User: The target is a chemokine interleukin-8-like domain-containing protein from Siluroidei, possibly just one domain of it: MLRKLKNTDATMSNAVAALLVFTALLWNNAQAFSNNAADCCLTTTDTFVPRRIVESYIIQTIESGCPIPATVFITKRNRKLCSPPANDLRYPWVMKLIEYMDNRNSKSKGAQ

The starting nanobody is: QVQLQESGGGLVQPGGSLRLSCAASGSISDLSLMGWYRQAPGKQREPVAISPTRRPPLYAEPVKGRFTISRDNAQNKVYLQMNSLKPEDTAVYYCWLLGDDEEEISWGQGTQVTVSS

Here is the predicted structure of the unmutated complex.
């Protein structure tokens, strides 16, 4: 199936070619980092995360050994929520939540 | 409720520049996000740029290197400097704000940008 799509690339839109490259990159990175993937998000969801339930966050990057970029929110009950990366402009609430938590942690440290 | 007022749209030739401005009024938190979306005729609304309060700006790929978002937090204004404009940048540009405690984005009424020879 994937090889057939490559053979038709002369007539296909740039969007189809970009999607094929993107999916191939995700696949290769998932296989390259399998021994560390137990803690990585493998997919994300765009479900809004209320700030009252979140305790901390981790920025997941390909450079840090994970197969996809993501924002991992850790709930107060120690559950991992796999959210889009902070630079995904479609989901600005992710960046807002990160800024909220950074501000909360800065005030806590400053009060020491 | 937050109210947003855009200005600075107009007609410009390809390769030209425009500066859009957006002023927010009302109860605005220190951690609000402000940004720009655009909608070309017959197309879906798409993101252009985001100005976080504490972090570097974010840009959509088609505008990187040509557009610069900046923010005046004291006046709750955001600006979009648009350089090297192309006909494909023709759209209604919408300012938006996402408040600290809000799930829903507040939108402006939009300002028309037309890039035509």
């Amino acid at each position: 199936m994937l090889r057939k799509l490559k053979n038709t690339d002369a007539t296909m839109s740039n969007a189809v070619a970009a999607l094929l490259v993107f999916t191939a990159l995700l696949w290769n990175n998932a296989q390259a980092f399998s021994n560390n993937a137990a803690d990585c998000c493998l997919t994300t969801t765009d479900t809004f995360v209320p700030r009252r339930i979140v305790e901390s966050y981790i920025i997941q990057t390909i450079e840090s050994g994970c197969p996809i970029p993501a924002t991992v929110f850790i709930t107060k009950r120690n559950r991992k929520l796999c959210s889009p990366p902070a630079n995904d402009l479609r989901y600005p609430w992710v960046m807002k939540l990160i800024e909220y938590m950074d501000n909360r942690n800065s005030k806590s440290k400053g009060a020491q | 409720q937050v109210q947003l007022q855009e200005s600075g749209g107009g007609l410009v030739q390809p390769g030209g520049s425009l500066r859009l401005s957006c002023a927010a009024s009302g109860s605005i938190s220190d951690l609000s996000l402000m940004g720009w979306y655009r909608q070309a005729p017959g197309k879906q609304r798409e993101p252009v740029a985001i100005s976080p309060t504490r972090r570097p700006p974010l840009y959509a790929e088609p505008v990187k290197g040509r557009f610069t978002i900046s923010r005046d937090n004291a006046q709750n204004k955001v600006y979009l400097q648009m350089n090297s404009l192309k006909p494909e940048d023709t759209a209604v540009y919408y300012c938006w704000l996402l408040g600290d405690d809000e799930e829903e984005i507040s939108w402006g009424q939009g300002t028309q940008v037309t890039v035509s020879s």

Where do they meet?

Advisor: Mainly along a helical stretch of the target from Pro92 to Lys107, with its Arg51, Tyr57, Asn87 and Leu89 nearby. All structures and outcomes here are computed predictions, not measurements. Numbering is sequential along each chain, not an antibody scheme, and replaced residues are always the binder's.

User: What happens with glutamine in place of Leu31, methionine in place of Trp96 and tyrosine in place of Asp100?

Advisor: Predicted binding is essentially unchanged, so the starting design stays. Gln31 still meets target Asn103, while Met96 only grazes target Pro92. The new tyrosine trades a salt bridge to target Arg51 for packing against it and the target's own Tyr100.

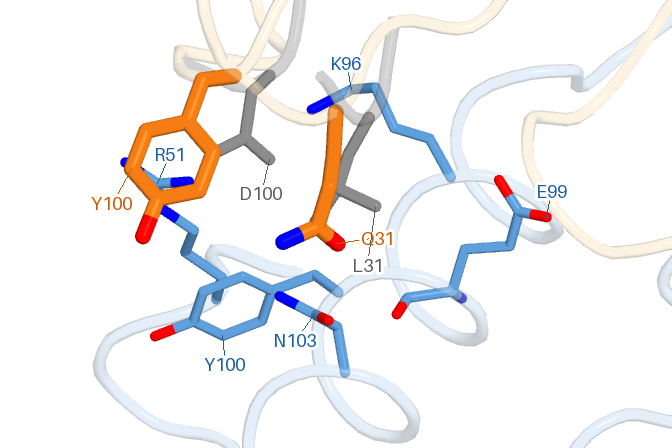
Tyrosine at 100 and glutamine at 31 near target Arg51, Tyr100 and Asn103, with old side chains gray, new ones orange and target residues blue. In every panel, a dashed line is a polar contact in that particular model; some don't hold up in repeat predictions, and the text doesn't count them.

User: Threonine in place of Leu58, and arginine in place of Leu98?

Advisor: Predicted affinity falls sharply, with no reliable binding pose. Leu58 lies against target Asn87 and Leu89, and Leu98 against target Pro92, Trp93 and Lys96. Polar groups may suit these largely nonpolar surfaces poorly, though either replacement could be responsible.

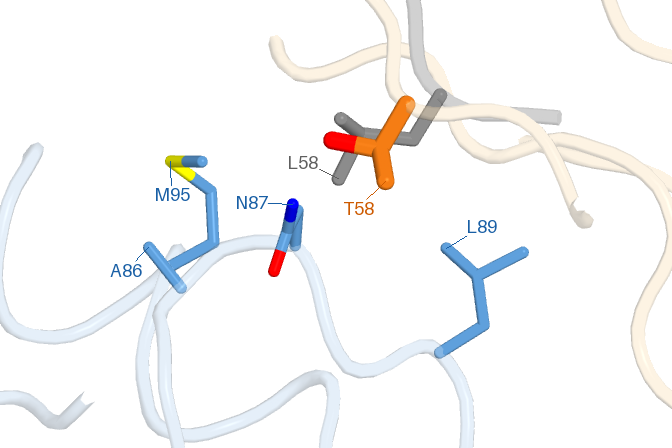
Threonine at 58 with target Asn87, Leu89 and Met95.

User: Phenylalanine in place of Leu33, serine in place of Pro52, isoleucine in place of Leu98 and tyrosine in place of Asp100?

Advisor: Predicted binding is reduced. Phe33 loses target Pro92, Ser52 trades packing on target Met95 for a hydrogen bond to Glu99, and Ile98 loses target Trp93. The Arg51 salt bridge goes too, as do backbone bonds from binder 54 and 55 to Glu99.

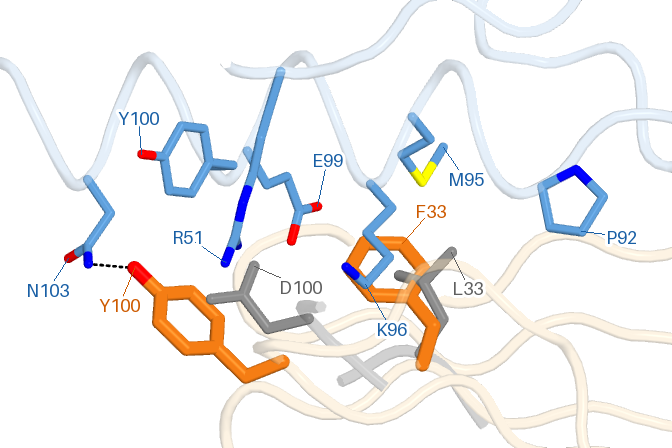
Phenylalanine at 33 and tyrosine at 100 with target Arg51, Met95 and Lys96.

User: Isoleucine in place of Arg55, and tyrosine in place of Gly99?

Advisor: This is predicted to weaken binding. Tyr99 keeps the backbone bond to target Lys96. Ile55 still touches target Met95 but loses arginine's bonds to Tyr57, Glu99 and Asp102, the likelier cost.

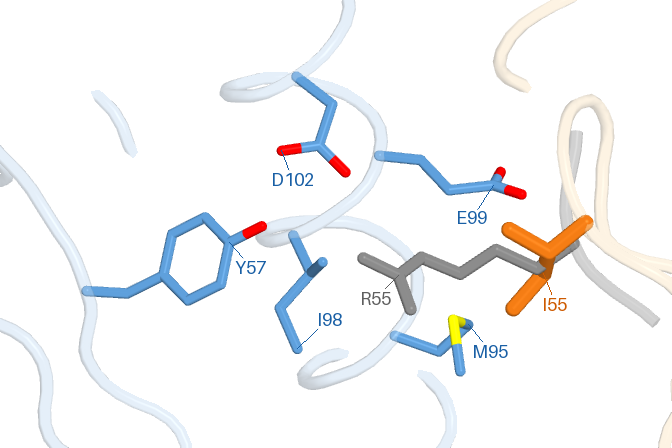
Isoleucine at 55 with target Tyr57, Met95 and Asp102.

User: Tryptophan in place of both Leu33 and Tyr59, with asparagine in place of Asp100?

Advisor: Predicted affinity falls. Like phenylalanine, Trp33 loses target Pro92, suggesting that rings fit poorly here. Neutral Asn100 cannot form the salt bridge to target Arg51, and position 59 remains peripheral.

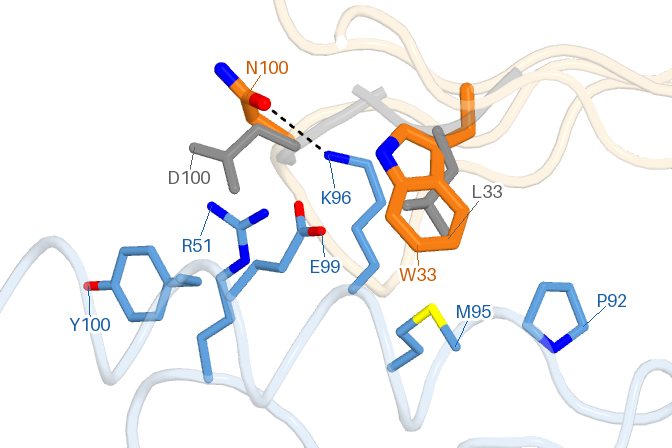
Tryptophan at 33 and asparagine at 100 with target Arg51, Pro92 and Lys96.

User: Tyrosine in place of Arg54, and isoleucine in place of Arg55?

Advisor: Predicted binding is reduced. Both retain backbone bonds to target Glu99, but Tyr54 loses a hydrogen bond to target Asn103, and Ile55 again cannot bond to target Tyr57 or Asp102.

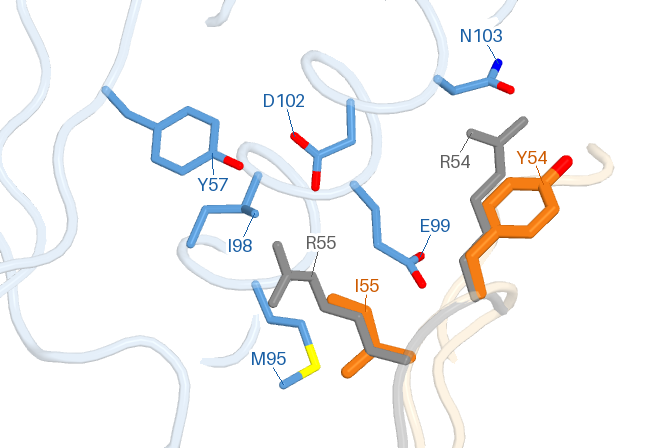
Tyrosine at 54 and isoleucine at 55 with target Glu99, Asp102 and Asn103.

User: Glutamate in place of Asp30, and histidine in place of Arg55?

Advisor: Predicted affinity rises, making this the best design so far, with both replacements carried forward. Glu30 only brushes target Asn103. His55 gives up arginine's Tyr57 bond and salt bridge, but packs against target Met95 and Glu99 and hydrogen-bonds to Glu99 and Asp102. A ring that donates hydrogen bonds plausibly suits this mixed nonpolar and acidic patch.

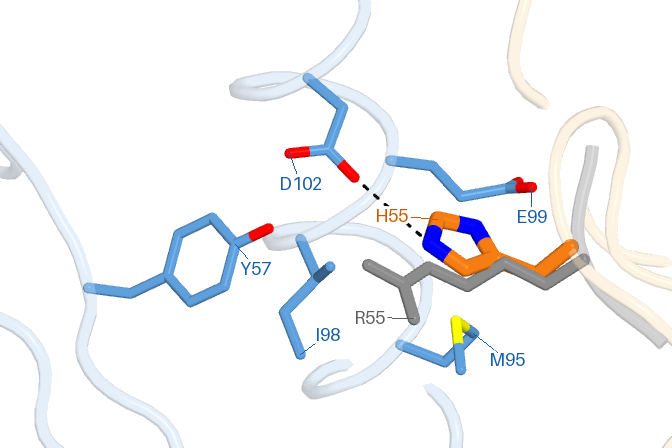
Histidine at 55 with target Met95, Glu99 and Asp102.

User: Valine in place of Leu31, and serine in place of Asp100?

Advisor: The pair is predicted to weaken binding. Val31 loses touch with target Asn103, and Ser100 holds target Arg51 through a backbone bond instead of a salt bridge. Binder Ile50 and Trp96 also lose target Pro92.

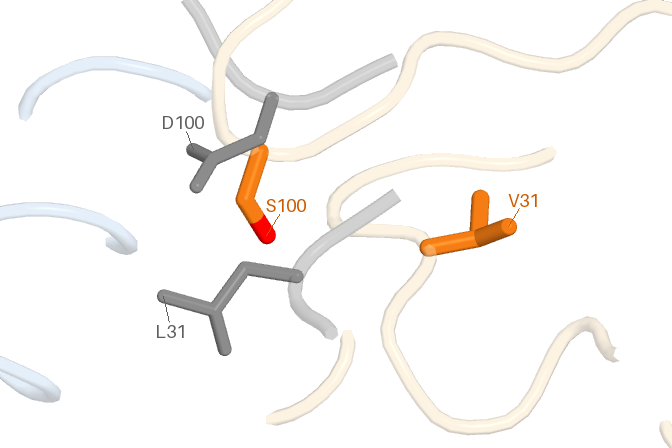
Serine at 100 and valine at 31, with the old binder laid onto the new pose.

User: Tyrosine in place of Leu31, and threonine in place of Tyr59?

Advisor: Predicted affinity falls. Tyr31 keeps the packing on target Asn103 and adds a hydrogen bond, while position 59 still only skims target Leu89. The contacts do not explain the loss.

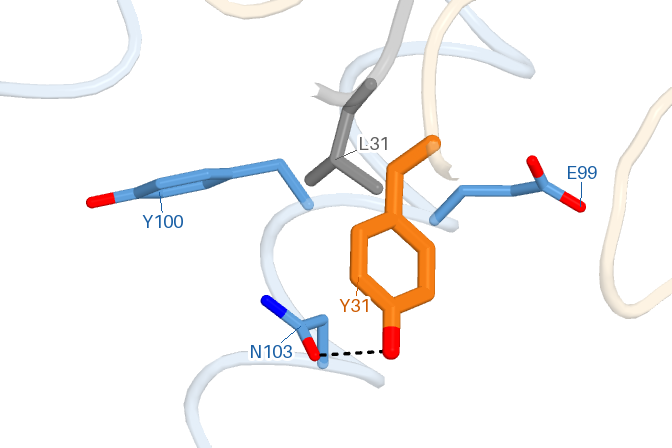
Tyrosine at 31 with target Glu99, Tyr100 and Asn103.

User: Glutamate in place of His55, glutamine in place of Leu98 and tryptophan in place of Glu102?

Advisor: Predicted binding is greatly reduced, and the pose becomes uncertain. Glu55 would put negative charge beside target Glu99 and Asp102, and Gln98 a polar group against target Pro92. Either could hurt, as could the bulk of Trp102.

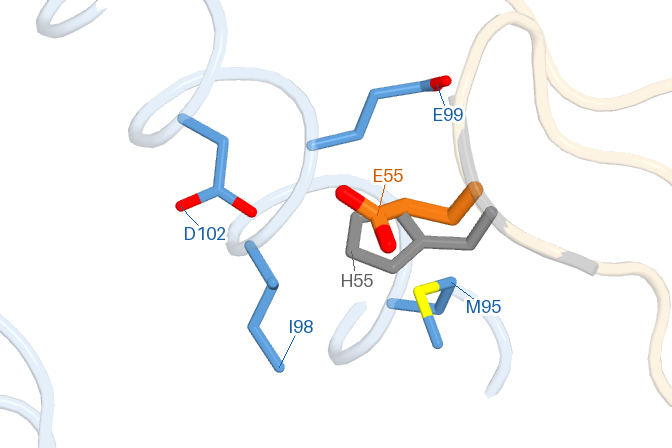
Glutamate at 55 with target Glu99 and Asp102.

User: Methionine in place of Leu31, valine in place of Thr53 and leucine in place of Gly99?

Advisor: Predicted binding is about level, so none is kept. Met31 adds contact with target Glu99, while binder His55 loses its bond to target Asp102. Val53 and Leu99 preserve backbone bonds to target Glu99 and Lys96, which may explain the tolerance.

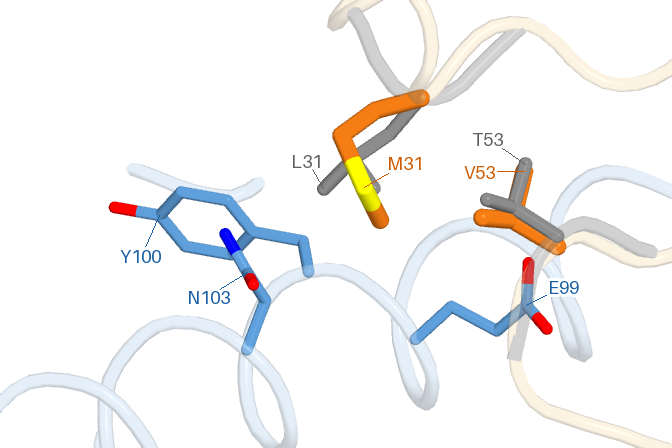
Methionine at 31 and valine at 53 with target Glu99 and Asn103.

User: Leucine in place of Arg54, isoleucine in place of Leu98 and lysine in place of Ile105?

Advisor: Predicted binding is improved, and all three enter the best design so far. Leu54 loses the hydrogen bond to target Asn103 but now packs against Glu99 too, perhaps fitting the helix more snugly. Ile98 keeps leucine's contacts, and Lys105 stays marginal. No single replacement can be credited.

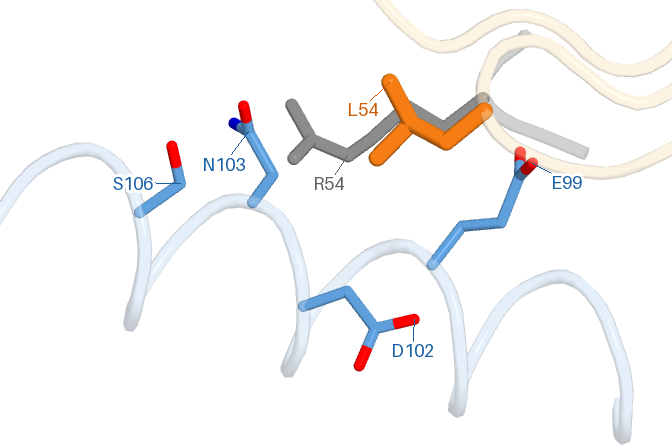
Leucine at 54 with target Glu99, Asp102 and Asn103.

User: Asparagine in place of Leu33, methionine in place of Ile50, phenylalanine in place of Leu54 and aspartate in place of Tyr59?

Advisor: Predicted affinity falls. Met50 adds target Met95, Phe54 keeps leucine's contacts, and Asp59 stays peripheral. Asn33 exchanges packing on target Pro92 and Lys96 for a hydrogen bond to Pro92's backbone, possibly a poor trade.

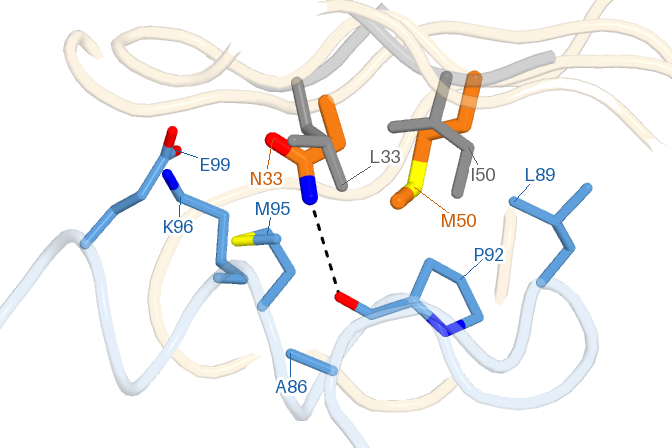
Asparagine at 33 and methionine at 50 with target Pro92, Met95 and Lys96.

User: Serine in place of Glu30, leucine in place of Ile98 and aspartate in place of Glu102?

Advisor: Predicted binding hardly changes, and nothing is kept. Ser30 loses the salt bridge Glu30 now makes with target Lys107, Leu98 packs more loosely, and Asp102 makes no lasting contact. Binder Asp100 also loses its salt bridge to target Arg51, so both bridges look dispensable here.

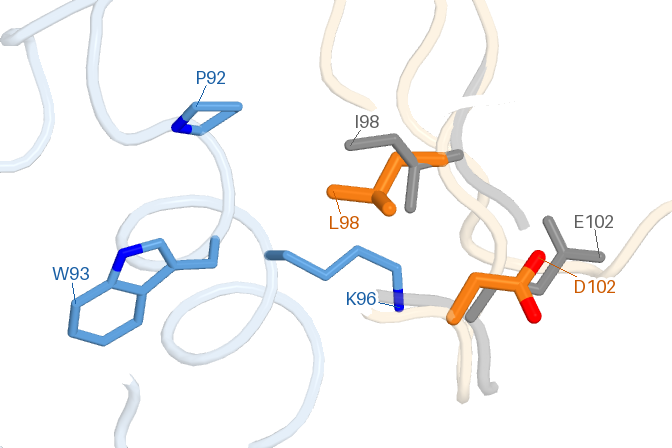
Leucine at 98 and aspartate at 102 with target Pro92, Trp93 and Lys96.

User: Tyrosine in place of His55, leucine in place of Ile98, glutamate in place of Asp100 and proline in place of Lys105?

Advisor: Predicted affinity holds roughly steady, so the best design so far stands. Tyr55, another ring able to donate a hydrogen bond, still bonds to target Asp102 and adds packing on target Ile98. Leu98 reaches target Trp93, Glu100 keeps the Arg51 bridge, and Pro105 makes no stable contact.

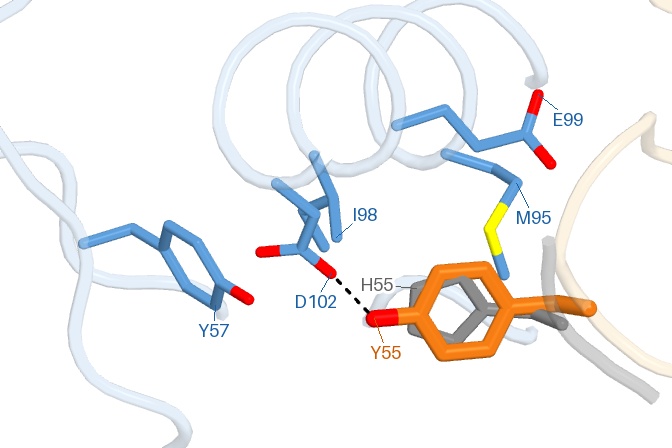
Tyrosine at 55 with target Met95, Ile98 and Asp102.

User: Tyrosine in place of Leu31, valine in place of Leu58 and glycine in place of Glu102?

Advisor: These are predicted to weaken binding. Val58 keeps target Asn87 and Leu89, and Gly102 remains marginal. Tyr31 loses target Asn103, and the Arg51 salt bridge disappears. Tyrosine at 31 accompanies both this loss and an earlier one, but is never tested alone.

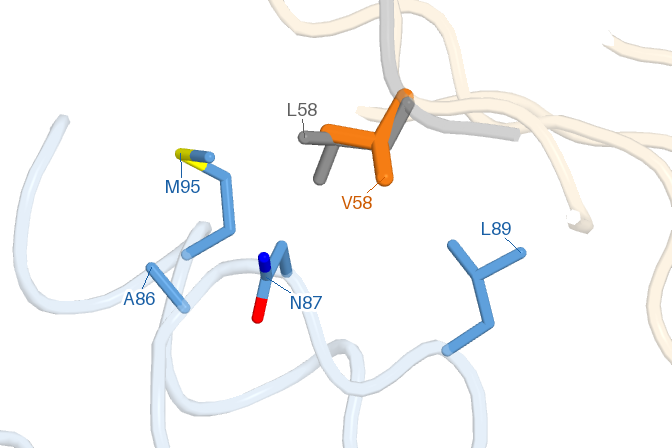
Valine at 58 with target Asn87 and Leu89.

User: Valine in place of Leu31, serine in place of both Asp100 and Glu102, and proline in place of Lys105?

Advisor: Predicted affinity rises, and all four join the best design so far. Val31 packs against target Glu99 as well as Asn103. Ser100 gives up the salt bridge but retains a backbone bond to target Arg51, Ser102's backbone bonds to target Lys96, and Pro105 stays clear. Binder Leu33, Pro52 and Leu54 gain packing. Val31 and Ser100 together lower predicted affinity in an earlier round, so their effect appears to depend on the surrounding residues.

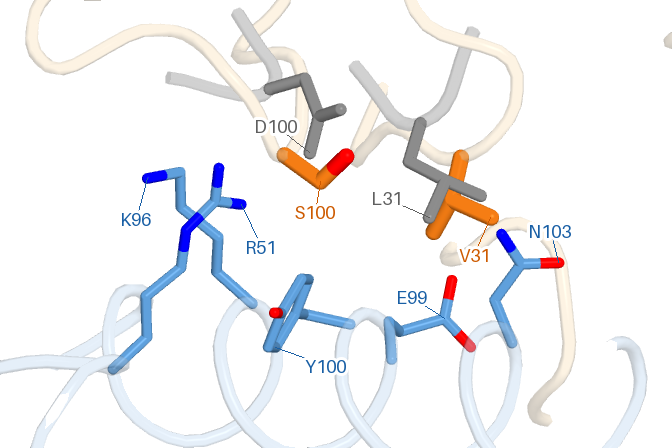
Valine at 31 and serine at 100 with target Arg51, Glu99 and Asn103.

User: Threonine in place of Leu33, and glycine in place of Ser100?

Advisor: Predicted binding is sharply reduced. Gly100 keeps the backbone bond to target Arg51, but Thr33 loses leucine's packing on target Pro92, Met95 and Lys96. It is probably too small and polar to cover that patch, though glycine's flexibility may contribute.

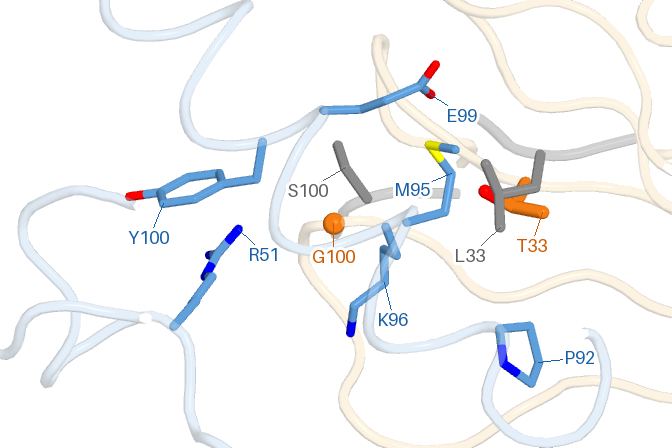
Threonine at 33 and glycine at 100 with target Arg51, Pro92 and Met95.

User: Leucine in place of Val31, tyrosine in place of Thr53, glycine in place of His55 and aspartate in place of Ser100?

Advisor: Predicted affinity falls steeply, although the salt bridge to target Arg51 returns. Leu31 loses target Glu99, while Tyr53 keeps its backbone bond there. Gly55 forfeits histidine's packing and side-chain bonds to target Glu99 and Asp102, probably the main cost.

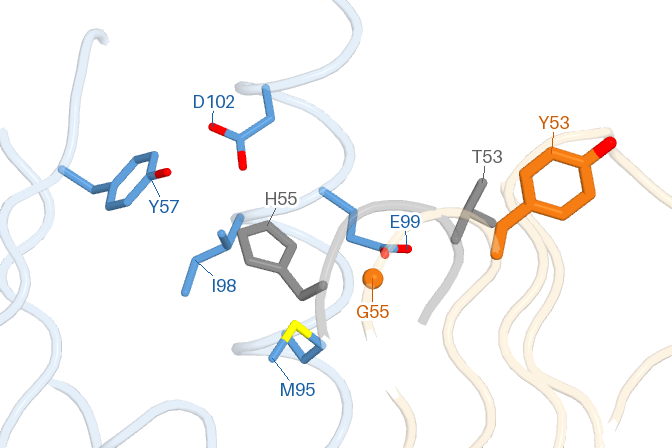
Glycine at 55 and tyrosine at 53 with target Met95, Glu99 and Asp102.

User: Which design comes out best overall?

Advisor: The one carrying Glu30, Val31, Leu54, His55, Ile98, Ser100, Ser102 and Pro105. It has a confidently modelled interface and is predicted to bind far better than the start: QVQLQESGGGLVQPGGSLRLSCAASGSISEVSLMGWYRQAPGKQREPVAISPTLHPPLYAEPVKGRFTISRDNAQNKVYLQMNSLKPEDTAVYYCWLIGSDSEEPSWGQGTQVTVSS

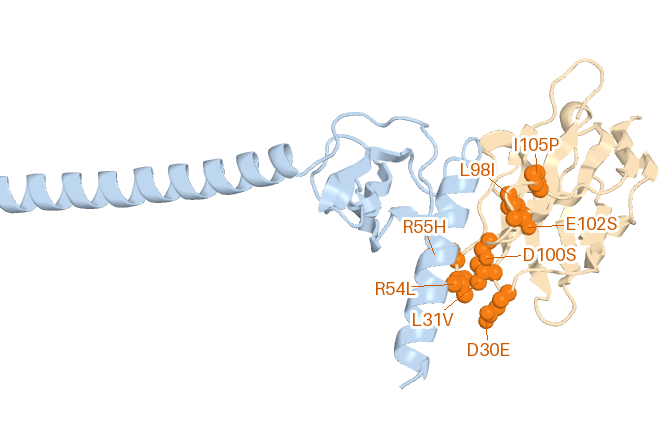
The final complex, with the target pale blue, the binder pale orange and side chains that differ from the start as orange spheres.

User: What does this target want from a binder?

Advisor: The predictions favor aliphatic side chains along its helix: leucine at binder 33 over target Pro92, Met95 and Lys96, leucine or isoleucine at 98 beside Lys96, and valine at 31 with leucine at 54 near Glu99 and Asn103. Binder Ile50 and Leu58 cover target Leu89.

At binder 55 they favor a hydrogen-bonding ring, histidine or tyrosine, facing target Glu99 and Asp102. Backbone bonds from binder 53 to 55 anchor target Glu99. Binder Asp101 pairs with target Arg51, while 100 need not be charged.

Since replacements always come in groups, the cautions are inferences: avoid aromatic or small polar residues at 33, polar ones at 98, tyrosine at 31, and isoleucine, glycine or glutamate at 55.